# Side-chain substitutions in a minibinder against an Enterococcus DUF3850 protein

Target, a DUF3850 domain-containing protein: MESIFDEDTRKCDDCGCTQNNACVGGCYWITDNLCSSCLENKADHDLKIGPVYFEAVIQGLKNFEIRRNDRNFKVEDIVNLRELEKGMYTGRILTVEIIYITDFEQKEDYVVFGFAAILPNMN

Starting binder: QLDLDLTDDEYRAIMRILRAQIDALKAQGDKSAAEIAAIRRLMIMILYAHNRRERRRRREARRRHHQ

Computed backbone of the complex, before any changes:
Amino acid sequence: MESIFDEDTRKCDDCGCTQNNACVGGCYWITDNLCSSCLENKADHDLKIGPVYFEAVIQGLKNFEIRRNDRNFKVEDIVNLRELEKGMYTGRILTVEIIYITDFEQKEDYVVFGFAAILPNMN
Amino acid sequence: QLDLDLTDDEYRAIMRILRAQIDALKAQGDKSAAEIAAIRRLMIMILYAHNRRERRRRREARRRHHQ
Repeated sequence: MESIFDEDTRKCDDCGCTQNNACVGGCYWITDNLCSSCLENKADHDLKIGPVYFEAVIQGLKNFEIRRNDRNFKVEDIVNLRELEKGMYTGRILTVEIIYITDFEQKEDYVVFGFAAILPNMN
Repeated sequence: QLDLDLTDDEYRAIMRILRAQIDALKAQGDKSAAEIAAIRRLMIMILYAHNRRERRRRREARRRHHQ
């Protein structure tokens, strides 16, 4: 019965990494055919976020961002939220999809967008 | 600060189960929105607890593979 566990066939379609030959620096699986590094590389935007706010997102307390729309944010855009602490990236990243956006009652050029985390979908 | 020590198989199984439950709840319509949100929050917590370790393990496995 050991053959099922010895036959891990997951391979990233974009970079070719496998379970035992991951990306430089490591990665994890989003689907059986997509690793976290390649999802991050496909994102439409990279945004910095402080540790307090990043933690609120992880805990489900915060599912939105208020930003100057200098990037033309749109529903279905993919965003990396990269944790930055005291000018240094901590290495924590959450990749999200914009599911709602509005400029109602915002300063000129600002938007509020709502998002949902892109969660692993593996067989 | 959740600390889970799941094998890869256990992690894949629990995440698959949680996603299937979300899919079933979506088929029931918007009346299940709060439950879907709670399950997604749990999946995010599990994701972060597990993937820090998984990233390290796979980085080490890559070094062995390239020897």

The binder's second helix ran from a hydrophobic target patch around Phe54, Ile58 and Leu119, past Tyr28, to the loop spanning Thr18 to Cys27. Its first helix lay against the target's C-terminal tail. All structures and binding changes described here are model predictions, not observations. Each trial altered the incumbent, the best design up to that point.

## 1. Arginine 40 to glutamate

Predicted binding after arginine 40 to glutamate was far worse than the incumbent's. In the second helix, Arg40 had hydrogen-bonded to the backbone of target Ala117 and rested against Leu119. The variant could not be placed reliably, perhaps because a shorter, acidic side chain cannot donate that bond.

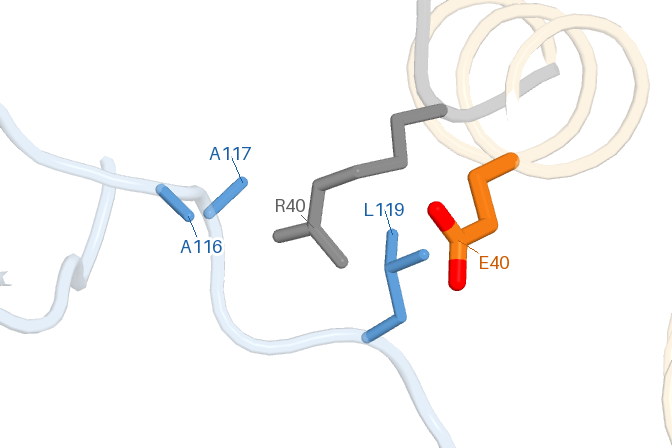
Arginine 40 to glutamate near target Ala117 and Leu119, with the old side chain gray, the new one orange and target residues blue. In every panel, a dashed line is a polar contact in that particular model; the text goes by what most predictions agree on, which may be fewer bonds.

## 2. Methionine 15 to isoleucine and arginine 62 to methionine

Together, methionine 15 to isoleucine and arginine 62 to methionine reduced predicted affinity. Met15, in the first helix, had touched target Pro120, while Arg62, late in the second, had hydrogen-bonded to the backbone of target Asn20 and Ala22. The variant's placement was uncertain, and either substitution could have been responsible.

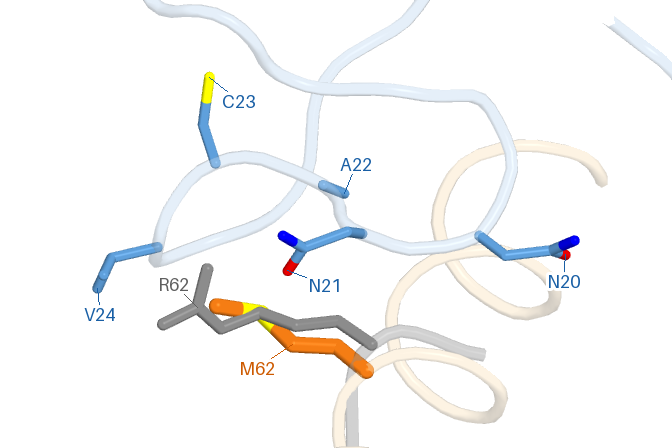
Arginine 62 to methionine beside target Asn20 to Val24.

## 3. Leucine 47 to valine

Leucine 47 to valine, midway along the second helix, had a neutral influence on modelled binding. Leu47 had touched target Tyr28 and Pro120; valine kept Pro120 and exchanged Tyr28 for Leu119. A smaller branched hydrocarbon apparently served about as well, but the incumbent was retained.

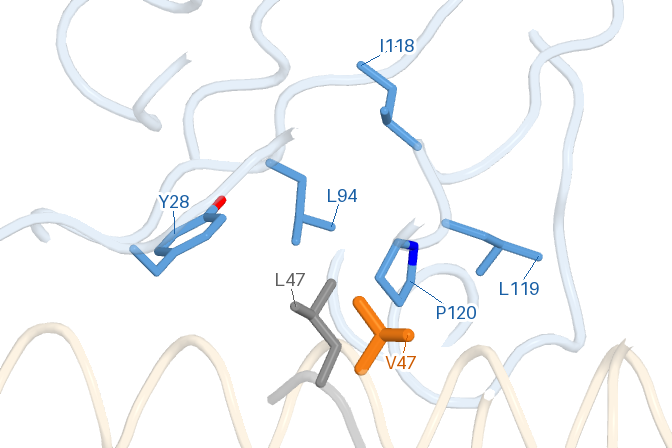
Leucine 47 to valine among target Tyr28, Leu119 and Pro120.

## 4. Arginine 58 to isoleucine

With arginine 58 to isoleucine, predicted binding suffered severely. Binder Arg58 had hydrogen-bonded to the backbone of target Thr18, Gln19 and Cys27 and lain against Ala22 and Trp29. Isoleucine has neither the reach nor the side-chain donors for this role, which probably explains why no dependable binding arrangement emerged.

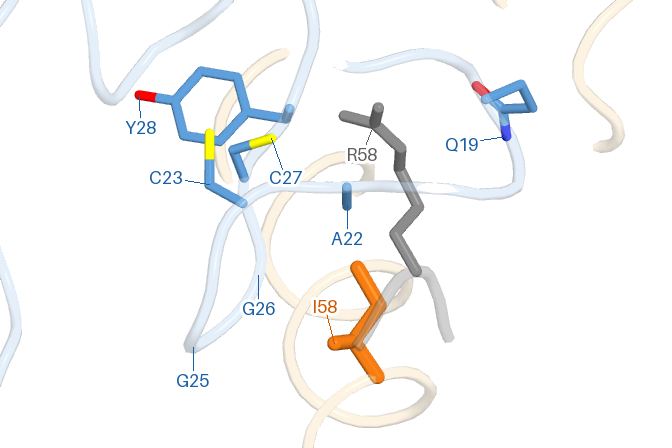
Arginine 58 to isoleucine, overlaid on the earlier pose, near target Gln19, Ala22 and Cys27.

## 5. Tyrosine 48 to valine

Tyrosine 48 to valine was predicted to strengthen binding. Valine kept the tyrosine's contacts with target Phe54, Ile58 and Arg92, while giving up hydrogen bonds to the backbone of Ile93 and Leu94. Nearby, binder Ile44 reached target Leu94, and binder Asn51 gained a hydrogen bond to target Tyr28. Removing the ring may have let the helix settle more comfortably. This variant became the incumbent.

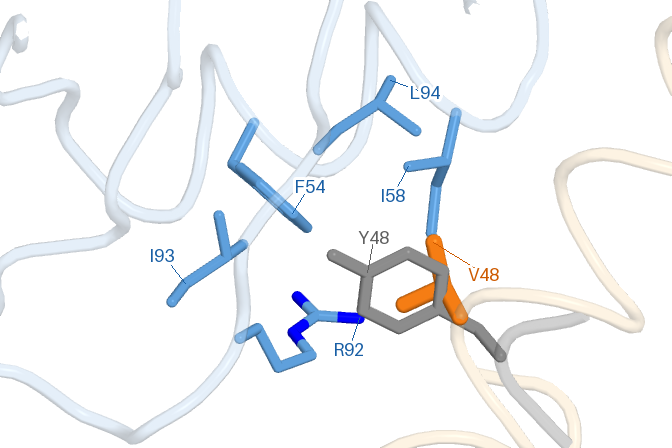
Tyrosine 48 to valine against target Phe54, Ile58 and Arg92.

## 6. Aspartate 30 to glycine and asparagine 51 to glutamine

Computed binding after aspartate 30 to glycine and asparagine 51 to glutamine was better than the incumbent's. Position 30, in the binder's loop, made no lasting target contact either way. The longer Gln51 kept the hydrogen bond to target Tyr28 and added one to the Ile93 backbone. Binder Arg55 also gained a bond to the target Gly91 backbone, while binder Glu54 lost its bond to target Gln19. Glutamine's reach offered a plausible explanation, but neither substitution was tested alone. Both were carried forward.

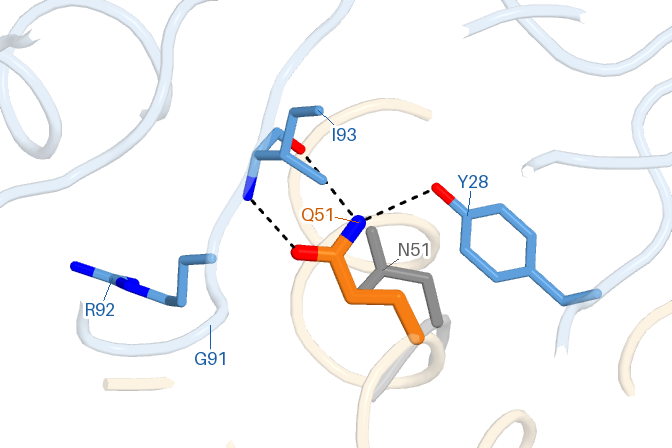
Asparagine 51 to glutamine near target Tyr28 and Ile93.

## 7. Glutamine 51 to glutamate and arginine 55 to lysine

Glutamine 51 to glutamate with arginine 55 to lysine sharply reduced predicted affinity. Glu51 still touched target Tyr28 but lost the hydrogen bonds to it and to Ile93. Arg55 had lain along target Gly26 to Tyr28 and bonded to Gly91, whereas lysine only grazed Gly91. Losing either the amide or the guanidinium group could have mattered.

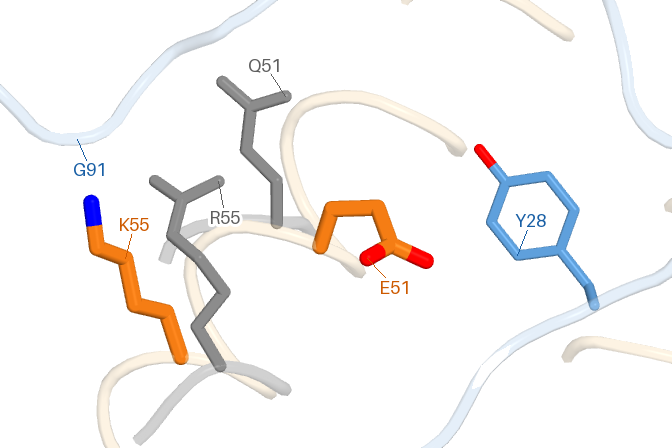
Glutamine 51 to glutamate and arginine 55 to lysine near target Tyr28 and Gly91, with the old binder overlaid on the new pose.

## 8. Leucine 47 to serine

Leucine 47 to serine strongly disfavored modelled binding, and the binder's position became uncertain. Leucine had touched the rings of target Tyr28 and Pro120. Unlike valine, the small, polar serine probably offered too little nonpolar surface to this site.

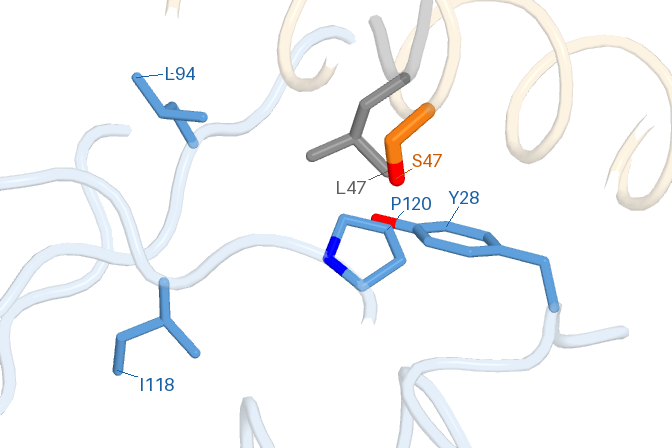
Leucine 47 to serine, overlaid on the earlier pose, near target Tyr28 and Pro120.

## 9. Valine 48 to phenylalanine

With valine 48 to phenylalanine, predicted binding suffered greatly. The ring kept valine's partners and also reached target Ile93 and Leu94, but binder Ile44 and Met45 lost contact with target Leu94 and Ile58, respectively. As with tyrosine, a bulky ring may have held neighboring side chains off the surface.

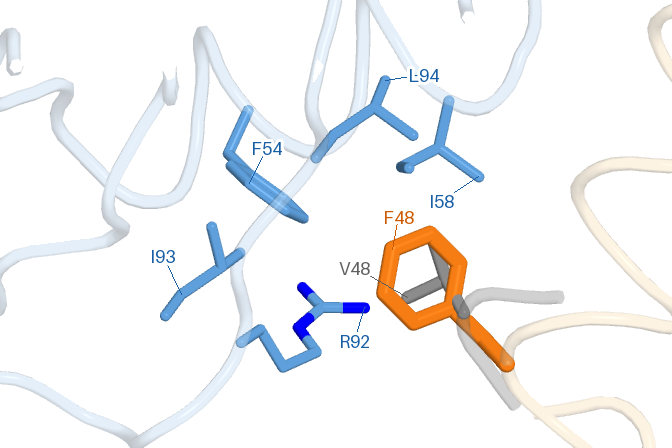
Valine 48 to phenylalanine among target Phe54, Ile58, Ile93 and Leu94.

## 10. Leucine 47 to methionine and glutamine 51 to methionine

Leucine 47 to methionine with glutamine 51 to methionine was predicted to weaken binding markedly, leaving no trustworthy pose. Both original residues had touched target Tyr28. Methionine lacks leucine's branching and cannot reproduce glutamine's hydrogen bonds, but the two effects could not be separated.

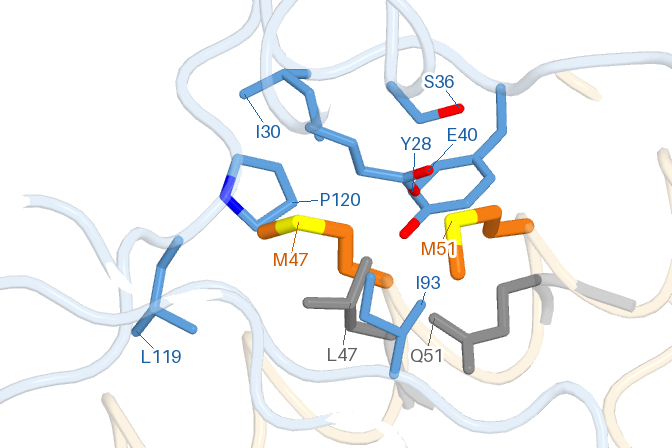
Leucine 47 to methionine and glutamine 51 to methionine, overlaid on the earlier pose, near target Tyr28, Ile93 and Pro120.

## 11. Glutamate 54 to aspartate

Modelled binding after glutamate 54 to aspartate was worse than the incumbent's. Glu54 had leaned against target Tyr28, whereas aspartate met Gly25 in a shifted pose, and binder Arg19 lost its hydrogen bond to the target Leu119 backbone. Since the charge was unchanged, side-chain length appeared to matter.

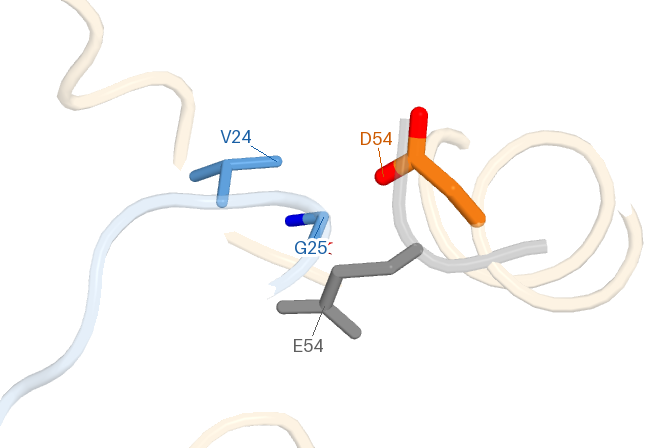
Glutamate 54 to aspartate near target Val24 and Gly25, with the old binder overlaid on the new pose.

## 12. Isoleucine 44 to valine

Isoleucine 44 to valine enhanced predicted affinity. One helical turn from binder Val48, the new valine kept contact with target Ile58 and Leu94 but no longer reached Ala117 or Leu119. The contacts alone did not explain the gain, although a smaller side chain may have eased crowding. This variant became the incumbent.

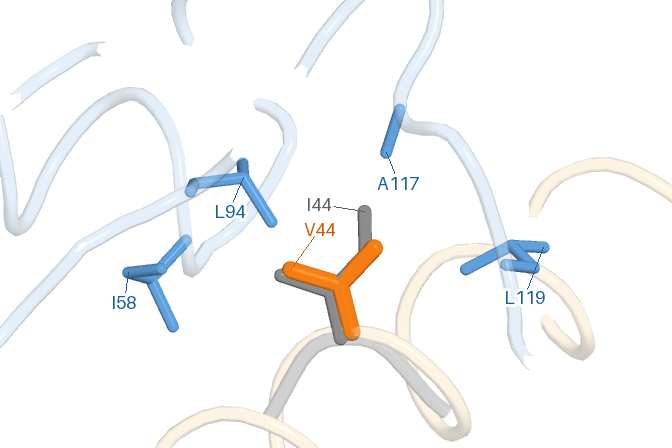
Isoleucine 44 to valine among target Ile58, Leu94, Ala117 and Leu119.

## 13. Leucine 47 to serine

Leucine 47 to serine, now alongside Val44, heavily disfavored computed binding. Again the binder found no reliable placement, consistent with a need for nonpolar contact beside target Tyr28 and Pro120.

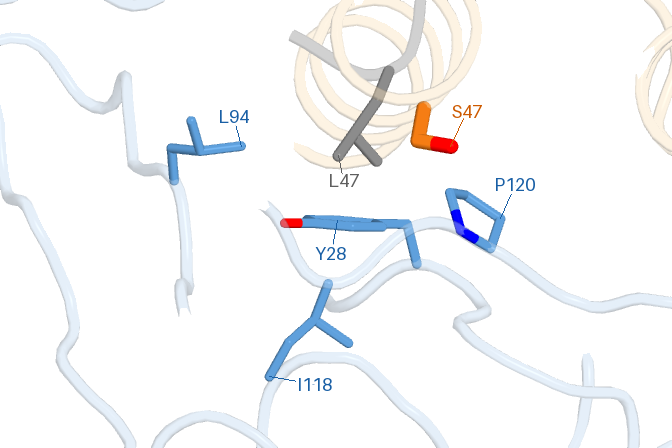
Leucine 47 to serine, overlaid on the earlier pose, beside target Tyr28, Leu94 and Pro120.

## 14. Valine 48 to phenylalanine

With valine 48 to phenylalanine in the Val44 background, predicted binding suffered badly. Valine had fitted against target Phe54, Ile58 and Arg92, but this variant's pose was doubtful. Shortening binder residue 44 had apparently not made room for a ring.

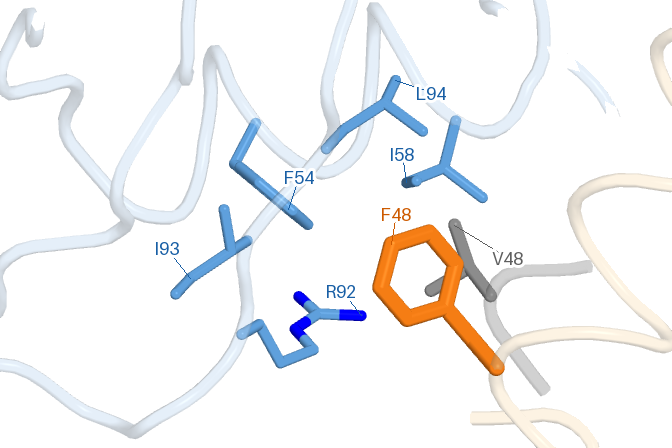
Valine 48 to phenylalanine near target Phe54, Ile58 and Arg92.

## 15. Isoleucine 17 to leucine and valine 48 to phenylalanine

Isoleucine 17 to leucine with valine 48 to phenylalanine was predicted to weaken binding greatly, and the complex could not be modelled with confidence. Ile17, in the first helix, had made no persistent target contact. Phenylalanine alone had already caused a large predicted loss, and Leu17 did not rescue it.

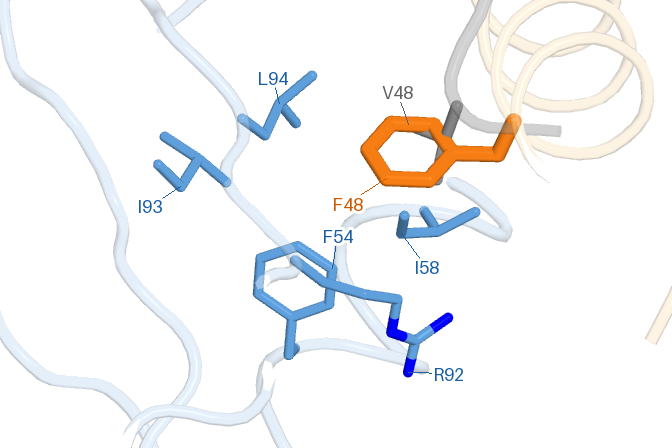
Valine 48 to phenylalanine beside target Phe54, Ile58 and Leu94.

## 16. Glutamate 54 to leucine

Predicted binding after glutamate 54 to leucine was far worse than the incumbent's. In this incumbent, Glu54 again hydrogen-bonded to target Gln19. Leucine kept the Tyr28 contact but could not form that bond, and binder Asp8 lost its salt bridge to target Arg10. Taken with aspartate, this suggested that the position needed both length and a polar tip.

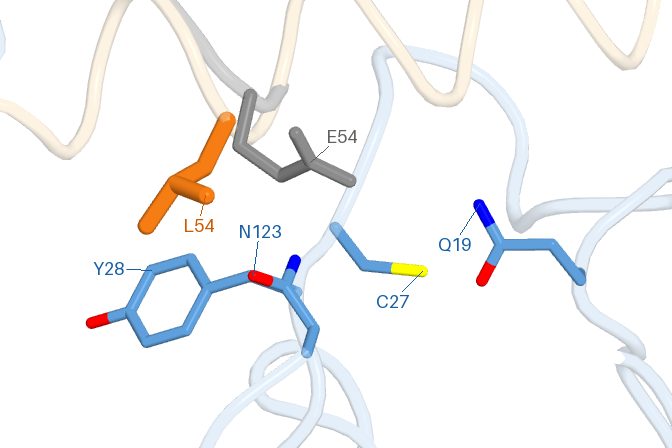
Glutamate 54 to leucine near target Gln19 and Tyr28.

## 17. Lysine 26 to arginine

Lysine 26 to arginine was neutral with respect to predicted affinity. This first-helix position kept its positive charge and made no sustained target contact with either side chain. The incumbent was retained.

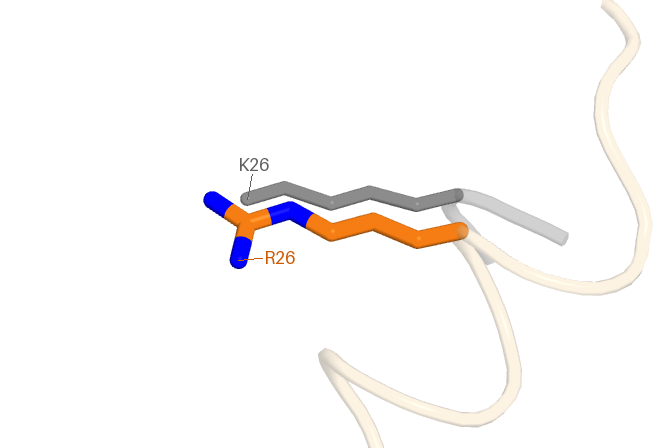
Lysine 26 to arginine, with no target residue close enough to be drawn.

## 18. Arginine 62 to glutamate

Arginine 62 to glutamate strongly disfavored modelled binding. Arginine had hydrogen-bonded to target Asn21 and the Ala22 backbone and touched Val24; glutamate made no stable contact. Binder Arg55 and Arg58 also lost part of their hold on that loop. Arg62 therefore seemed to secure this end of the helix through donors that both glutamate and methionine lack.

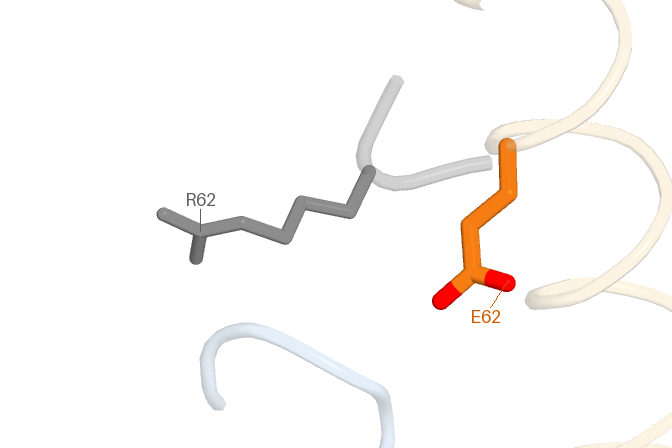
Arginine 62 to glutamate, with the old binder overlaid on the new pose and no target residue close enough to be drawn.

## The final design and what the target favors

The best design came from trial 12. It combined aspartate 30 to glycine, isoleucine 44 to valine, tyrosine 48 to valine and asparagine 51 to glutamine. It was predicted to bind far better than the starting design, with a confidently modelled interface.

Final binder: QLDLDLTDDEYRAIMRILRAQIDALKAQGGKSAAEIAAIRRLMVMILVAHQRRERRRRREARRRHHQ

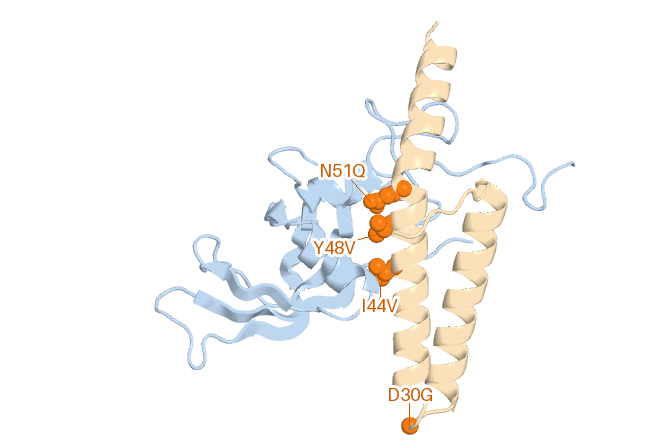
The final complex, with the target pale blue, the binder pale orange and side chains that differ from the start as orange spheres.

The predictions favored compact hydrophobic side chains in the middle of the second helix: valine at binder positions 44 and 48, against the target's Phe54, Ile58 and Leu94 patch, and leucine or valine at 47, beside target Pro120. Around this core they favored long polar side chains. Binder Arg40, Arg58 and Arg62 bonded to the target backbone, and binder Glu54 reached target Gln19 and Tyr28. Gln51 and Arg55 also belonged to the binder's polar network, although they were only changed in paired substitutions.

The predictions argued against an aromatic ring at binder position 48, serine at 47, glutamate at 40 or 62, isoleucine at 58, and a shorter or nonpolar side chain at 54.